Side-chain changes in a minibinder against HPr

The target is the phosphocarrier protein HPr from Corynebacterium.

Target sequence: MASKTVKVGSTVGLHARPATVIADAAGEYDDEILLTLVGGDDDDETDAASSLMIMAMGAEFGDEVVVTSDNAEAVEAIAALIAKNLDDE

Starting binder sequence: SRAKLRRALQGEIAAFPRAMRRINVLIRRARREGRPAGDVRRLEDIRQRIQDAHAWLRRQLAAL

Backbone model:
């Protein structure tokens, strides 16, 4: 089980397009990838492959998100996407 | 390929009830905690975006 904490880099938060980009990337892995918002709800694990659930996290620019998976490569890849500003085309 | 797309859309749609439950909990908590109206409005905007995304997904599925 690997994990990494990163700050949300998308200036509009993890909404619509950033959520879709992350979910598509996470869906390419066979391993489960979970997201949790630091300082958030106790049981708010989010399936990183679900864009609707990512949107429902309510994560904003600068919020810290923990990425957790048995696949360390997936943790690094998804954390990197969360840290990027995905709002510019 | 049509069948694969149908399954993918169905999978995306299946998360909608849980996503709505989560965002409604966040809204209810923000109101209970007396957070600024702007914070509550932001969460309500997210809820609307989830509903819009769900409606779009259902339209794509229906078009298959």
């Amino acid at each position: 089980m690997a994990s990494k904490t990163v700050k949300v880099g998308s200036t509009v938060g993890l909404h619509a397009r950033p959520a879709t980009v992350i979910a598509d990337a996470a869906g390419e892995y066979d391993d489960e990838i979970l997201l949790t918002l630091v300082g958030g709800d106790d049981d708010d694990e989010t399936d990183a492959a679900s864009s609707l659930m990512i949107m429902a996290m309510g994560a904003e620019f600068g919020d810290e998100v923990v990425v957790t998976s048995d696949n360390a490569e997936a943790v690094e890849a998804i954390a990197a996407l969360i840290a990027k500003n995905l709002d510019d085309e | 390929s049509r069948a694969k797309l149908r399954r993918a859309l169905q999978g995306e749609i299946a998360a909608f009830p849980r996503a709505m439950r989560r965002i409604n909990v966040l809204i209810r908590r923000a109101r209970r905690e007396g957070r600024p109206a702007g914070d509550v409005r932001r969460l309500e905007d997210i809820r609307q975006r989830i509903q819009d995304a769900h409606a779009w997904l259902r339209r794509q599925l229906a078009a298959l």

Every structure and binding outcome here comes from computation, not from measurement.

Our first candidate is p.Ile23Val/p.Ile50Leu. In the binder, Ile23 on helix 1 grazes target Ala56, while Ile50 on helix 2 rests against target Met55 and Ala56. Can you tell whether this pair damages the interface? Yes, predicted binding suffers, and the starting design remains the incumbent, our best so far. Val23 has no steady contact, and Leu50 lies against target Leu52 and Met55. A looser fit around target Ala56 may be the cost, though neither change can be blamed alone.

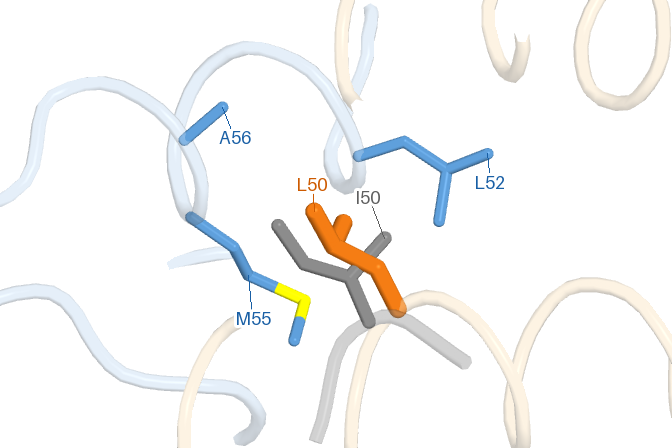
The p.Ile50Leu change, with the old side chain in gray, the new one in orange, and target Leu52, Met55 and Ala56 in blue. Throughout, dashed lines are the polar contacts of just the one model drawn; the description keeps to bonds found in a majority of the models.

Binder Leu57, on helix 2, sits against target Leu52. How would you evaluate p.Leu57Pro: better, worse or equivalent? A far worse binder, by prediction. Pro57 loses that contact, and new ones elsewhere, with target Ser50, Ser51 and Ala16, do not compensate. Proline cannot donate a backbone hydrogen bond, so it probably disturbs the helix as well as removing hydrophobic packing.

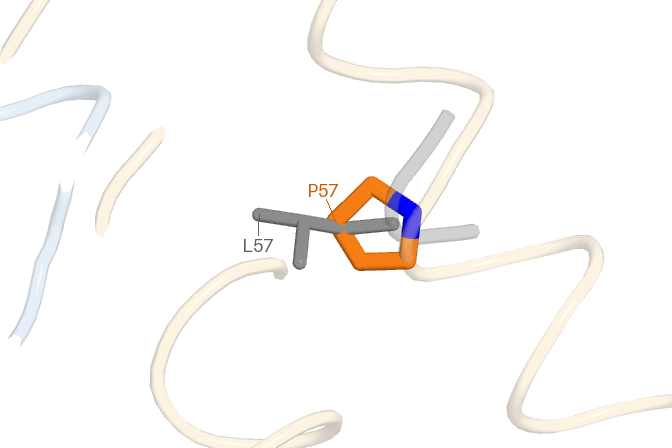
The p.Leu57Pro change, with the old binder laid onto the new pose and no target residue near enough to draw.

Binder Phe16 meets the same target leucine from helix 1. Is p.Phe16Lys deleterious to binding? No, it is predicted to be neutral, and the incumbent stays. Lys16 only brushes target Leu52, which suggests that the aromatic ring is dispensable here.

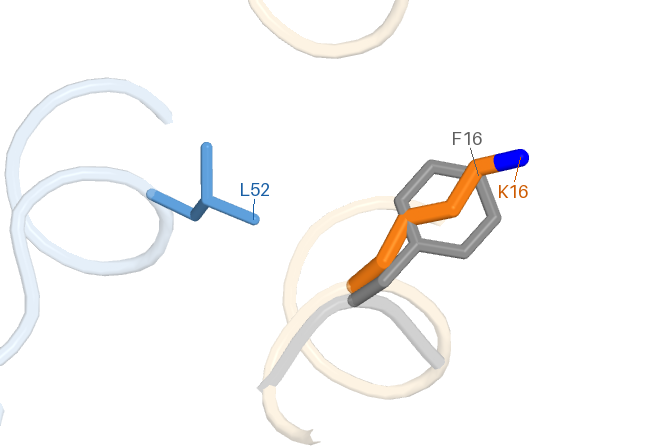
The p.Phe16Lys change beside target Leu52.

Further along helix 1, binder Leu26 lightly touches target Ala56 and Met57. Is the p.Leu26Asn candidate a stronger binder? No, it is modelled as weaker. Asn26 retains only a faint contact with target Ala56. A polar amide is probably a poor substitute for leucine beside these nonpolar side chains, and asparagine is also less comfortable in a helix.

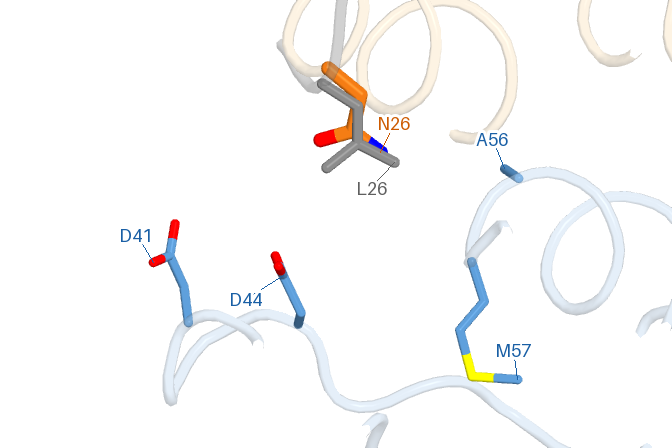
The p.Leu26Asn change with target Asp41, Asp44, Ala56 and Met57.

Arg35 lies in the binder's loop, with no lasting target contact. What is your call on p.Arg35Lys: keep, cut or indifferent? Indifferent; computed binding is flat, so arginine stays. Lysine makes no steady contact either, and it preserves the charge, which likely explains the result.

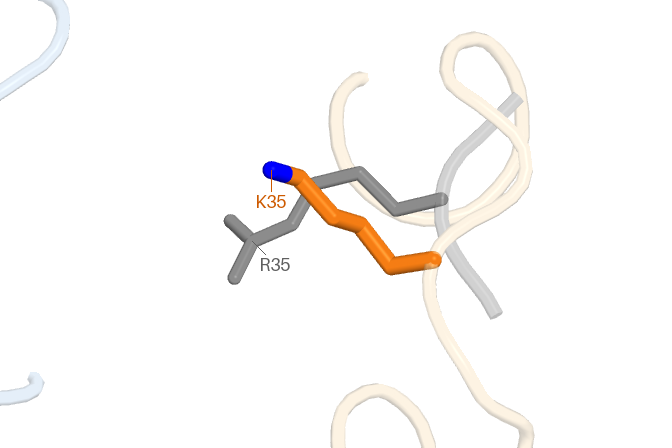
The p.Arg35Lys change, with no target residue close enough to show.

Now take p.Leu26Asn/p.Arg29His, both on helix 1. Binder Leu26 skims target Ala56 and Met57, and binder Arg29 forms a salt bridge with target Asp41. Does this candidate harm the interface? Yes, binding is expected to suffer. Asn26 just reaches target Ala56, and His29 finds no stable partner. Since the asparagine is unfavorable by itself, we cannot conclude that the lost bridge matters.

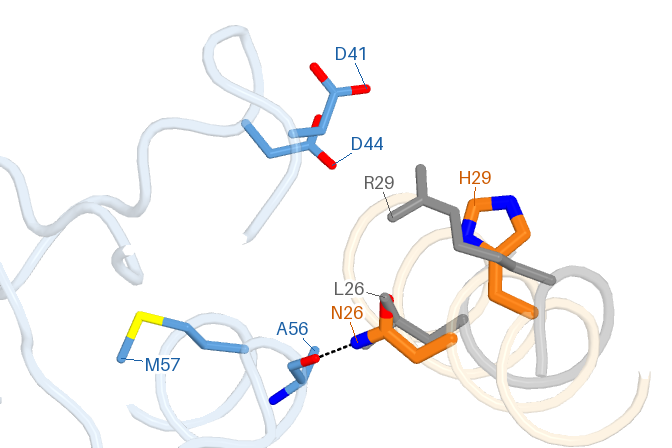
The p.Leu26Asn/p.Arg29His changes with target Asp41, Asp44, Ala56 and Met57.

On the binder's helix 1, Glu12 hydrogen-bonds to target Ser51, and Ile23 grazes target Ala56. Is p.Glu12Arg/p.Ile23Ala better, worse or equivalent? Far worse, the prediction says. The binder can no longer be placed reliably on the target, so there are no new contacts to read. Reversing the charge of a hydrogen-bond acceptor could be responsible, but so could trimming the isoleucine.

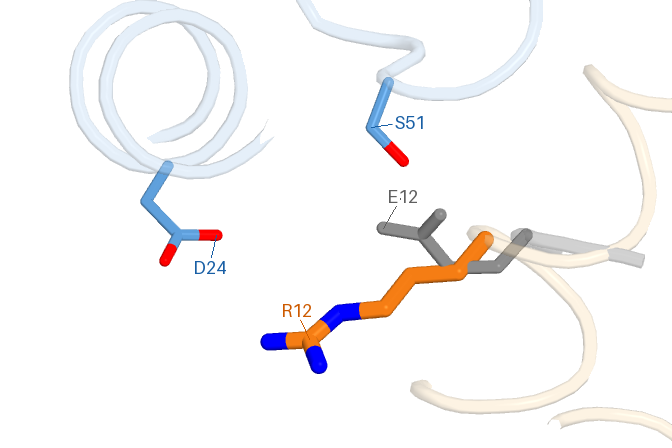
The p.Glu12Arg change, laid onto the earlier design's pose, with target Asp24 and Ser51.

Two small helix 1 residues face the target: binder Ala15 brushes target Ser50, Leu52 and Met53, and binder Ala19 nestles against that leucine. Is p.Ala15Trp/p.Ala19Ile deleterious? Yes, severely so in the model. No trustworthy bound arrangement emerges. Enlarging both side chains at once may crowd the helix away from the target, though we cannot say which matters more.

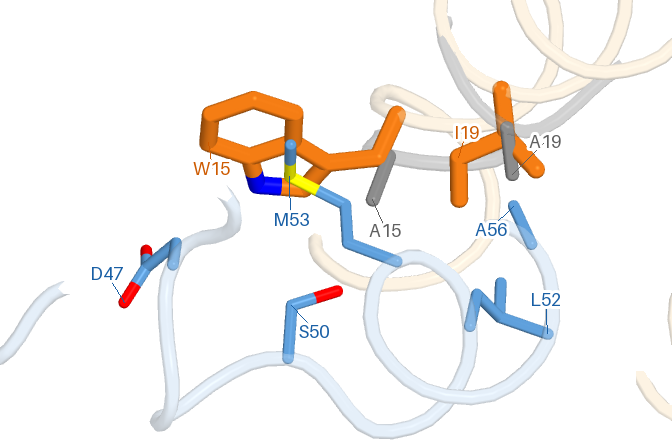
The p.Ala15Trp/p.Ala19Ile changes with target Asp47, Ser50, Leu52, Met53 and Ala56.

Binder Arg22, on helix 1, hydrogen-bonds to the target's Thr46 and Glu45 backbone and leans on its Ala56. Binder Arg49, on helix 2, hydrogen-bonds to target His15. Does p.Arg22Tyr/p.Arg49Gln bind more strongly? No, it is predicted to be weaker. Tyr22 merely skims target Asp44 and Ala56, while binder Gln49 and Arg42 bond to the backbones of target Ala16 and Val12, respectively. Removing positive charge and hydrogen bonds beside an acidic target loop is a plausible cost, although the two changes are not separated.

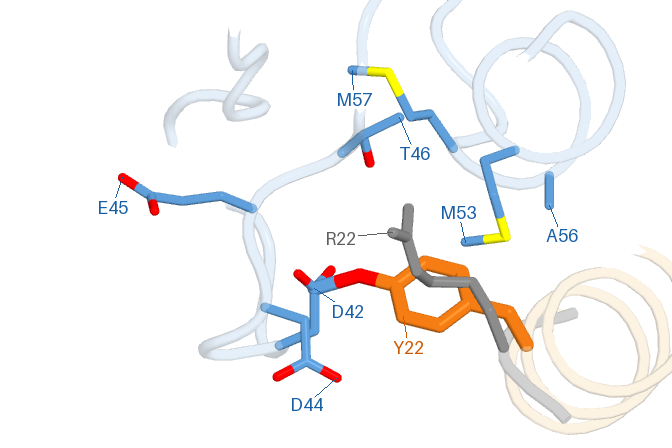
The p.Arg22Tyr change with nearby target residues, including Asp44, Glu45, Thr46 and Ala56.

Return to binder Leu57 and its contact with target Leu52. Your call on p.Leu57Phe: keep, cut or indifferent? Keep; predicted binding improves, and this becomes the incumbent. Phe57 still rests on target Leu52, and its broader ring probably covers that hydrophobic side chain better. Elsewhere, binder Lys4 gains a salt bridge with target Glu28 and binder Glu12 engages target Ser50, while binder Arg42 stops packing against target Glu60.

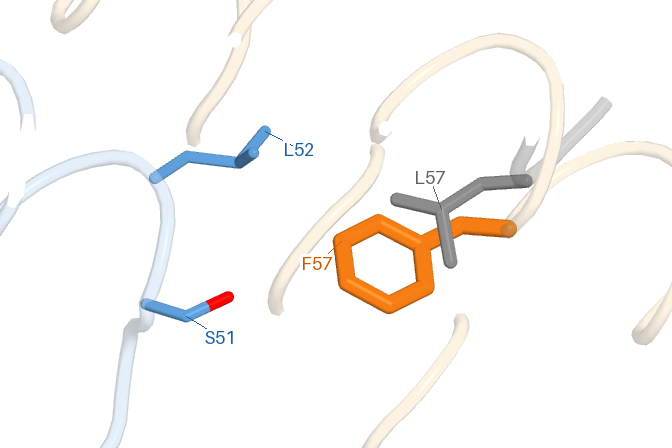
The p.Leu57Phe change with target Ser51 and Leu52.

Binder Arg29 still pairs with target Asp41. Would you say that p.Arg29Lys damages the interface? No, modelled binding holds, and the incumbent is unchanged. Lys29 keeps the charge but has no steady contact, so this particular salt bridge appears to contribute little.

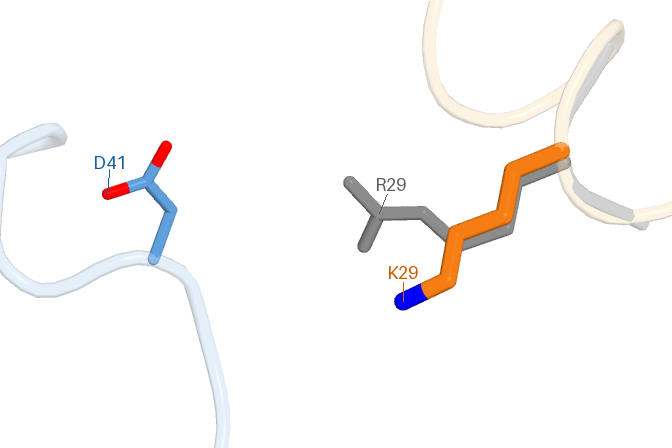
The p.Arg29Lys change beside target Asp41.

In the incumbent, binder Ala15 sits against target Met53. How do you rate p.Ala15Tyr: better, worse or equivalent? Equivalent, as computed, so alanine stays. Tyr15 hydrogen-bonds to target Asp47 and lies against target Asp47, Ser50 and Met53. There seems to be room for a ring, but the contacts do not explain why it brings no gain.

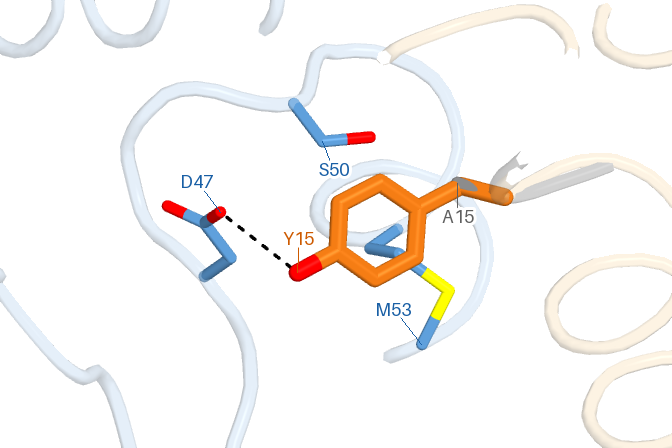
The p.Ala15Tyr change with target Asp47, Ser50 and Met53.

Binder Lys4, early in helix 1, pairs with target Glu28. Binder Glu12 now fits against target Ser50 and Ser51, hydrogen-bonding to both and to the backbone of target Ser51 and Leu52. Is p.Lys4Gly/p.Glu12Trp deleterious? Yes, predicted binding falls sharply. The model finds no convincing way to seat the binder. Tryptophan cannot accept hydrogen bonds as a carboxylate does, and glycine removes a charge and may loosen the helix, so both could contribute.

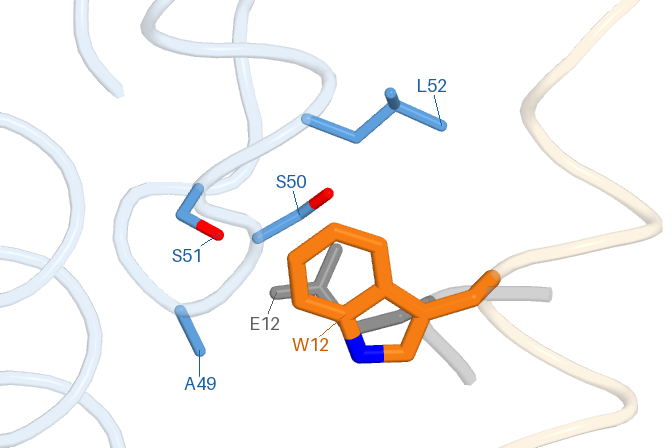
The p.Glu12Trp change with target Ala49, Ser50, Ser51 and Leu52.

The candidate p.Glu12Thr/p.Arg49Val replaces that same serine-binding glutamate along with binder Arg49, which now leans on target Ala16. Is it a stronger binder? No, it is expected to be much weaker. Its position on the target is uncertain. Threonine is probably too short to reproduce the glutamate's bonds, and both new residues are beta-branched, which helices tend to disfavor.

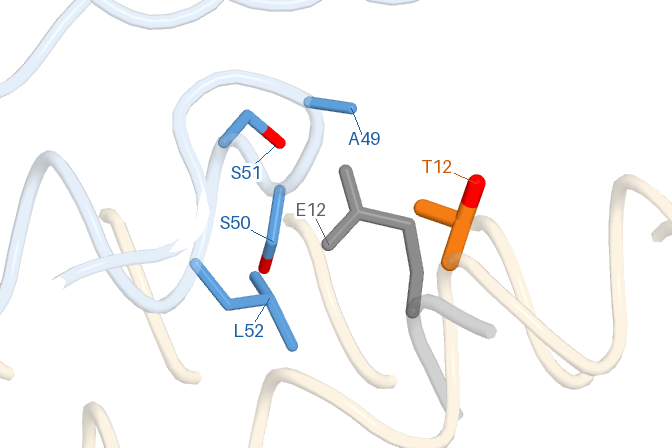
The p.Glu12Thr change, laid onto the earlier design's pose, with target Ala49, Ser50, Ser51 and Leu52.

On helix 2, binder Ala53 only just reaches target Leu52 and Met55. Keep, cut or indifferent for p.Ala53Phe? Keep; computed binding improves, and Phe53 joins Phe57 in the incumbent. The new ring settles against target Ala16, Leu52 and Met55, apparently filling a hydrophobic space that alanine leaves open.

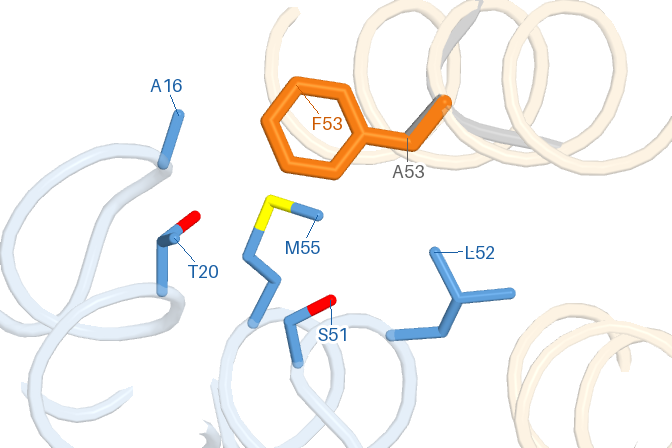
The p.Ala53Phe change with target Ala16, Thr20, Ser51, Leu52 and Met55.

With binder Phe53 on that patch and binder Glu12 bonded around target Ser50 and Ser51, does p.Glu12Gly/p.Phe53Gln damage the interface? Yes, binding is predicted to suffer greatly. Gly12 only grazes target Leu52, while Gln53 still meets target Leu52 and Met55 but loses target Ala16. The likely cost is some combination of missing hydrogen bonds and a polar group in nonpolar surroundings.

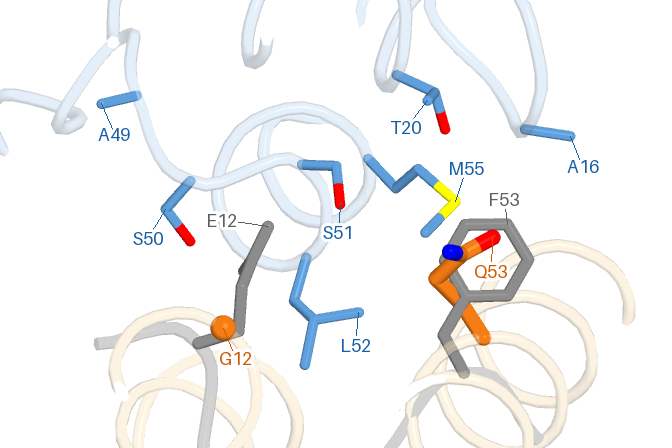
The p.Glu12Gly/p.Phe53Gln changes with target residues including Ala16, Ser50, Ser51, Leu52 and Met55.

Binder Arg18, on helix 1, bonds to the backbone of target Glu45 and rests on target Met53. Binder Arg49 now lies against target Ala16 and Met55. Is p.Arg18Glu/p.Arg49Ser better, worse or equivalent? Better, by prediction, and both changes enter the incumbent. Ser49 hydrogen-bonds to target His15 and touches target Met55. Glu18 stays on target Met53 but sits near the like charge of target Asp44, and binder Arg22 shifts its packing from target Ala56 to Met53. Perhaps the small serine fits well enough to outweigh that repulsion, but the contacts give no clear explanation, and neither change is tested alone.

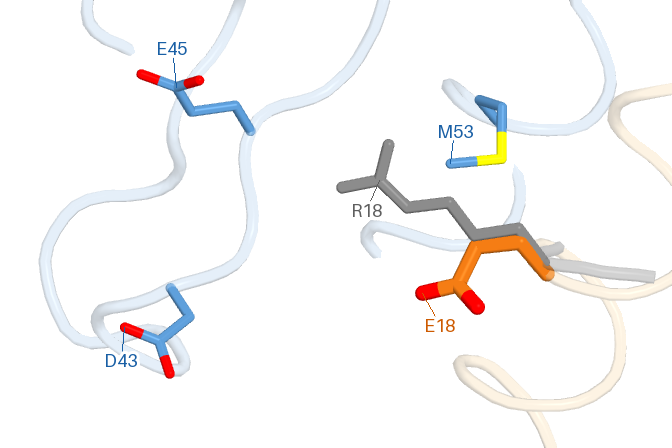
The p.Arg18Glu change with target Asp43, Glu45 and Met53.

Binder Glu12 retains its bonds to the target's Ser50, Ser51 and Leu52 backbone. Is p.Glu12Thr deleterious by itself? Yes, modelled binding is worse. Thr12 lies against target Leu52 but makes none of those hydrogen bonds. Because this change stands alone, it is good evidence that packing here does not replace the carboxylate's polar contacts.

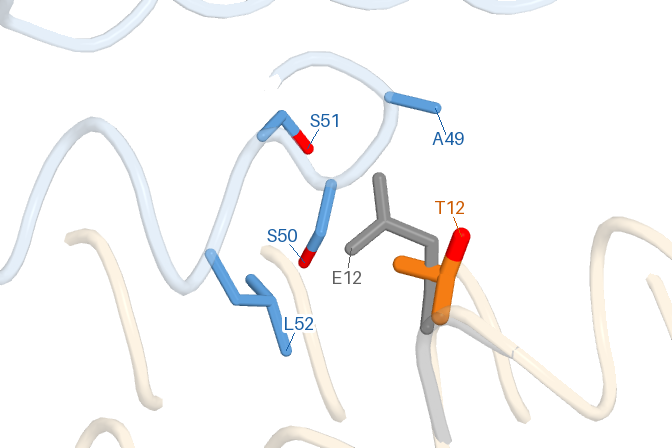
The p.Glu12Thr change with target Ala49, Ser50, Ser51 and Leu52.

And p.Glu12Phe, which offers the same target serines an aromatic ring in place of the binder's glutamate: is that a stronger binder? No, it is predicted to be far weaker. No dependable placement results. The ring presumably forfeits the hydrogen bonds while adding bulk at a close-fitting polar site.

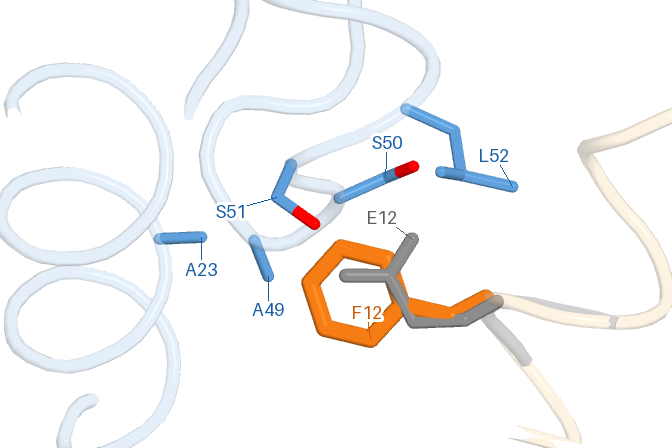
The p.Glu12Phe change, laid onto the earlier design's pose, with target Ala23, Ala49, Ser50, Ser51 and Leu52.

The best design of the series therefore carries p.Arg18Glu/p.Arg49Ser/p.Ala53Phe/p.Leu57Phe, and its predicted binding is far better than the start's, with a confidently modelled interface.

Final binder sequence: SRAKLRRALQGEIAAFPEAMRRINVLIRRARREGRPAGDVRRLEDIRQSIQDFHAWFRRQLAAL

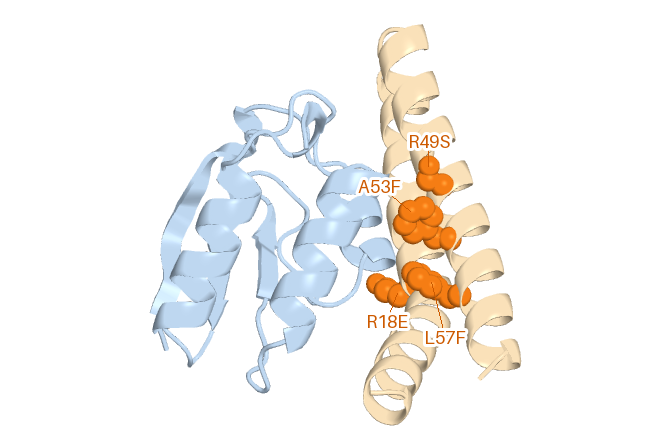
The whole final complex, with the target in pale blue, the binder in pale orange, and side chains that differ from the start as orange spheres.

So what does this target want from a binder? The predictions favor glutamate at binder position 12, where it hydrogen-bonds to target Ser50, Ser51 and the neighboring backbone. They also favor hydrophobic cover for target Ala16, Leu52, Met55 and Ala56, supplied by the binder's Phe53 and Phe57 together with its Ala19, Ile46 and Ile50. With less certainty, since the evidence comes from paired changes, they favor binder Arg22 beside the target's acidic loop, and binder Glu18 together with Ser49. Binder positions 15, 16, 29 and 35 each tolerate the single change tried there.

The predictions argue against replacing binder Glu12, putting proline at position 57 or asparagine at 26, and enlarging positions 15 and 19 together. They also caution against judging by contacts alone, since an added hydrogen bond or a lost salt bridge can leave expected binding where it is.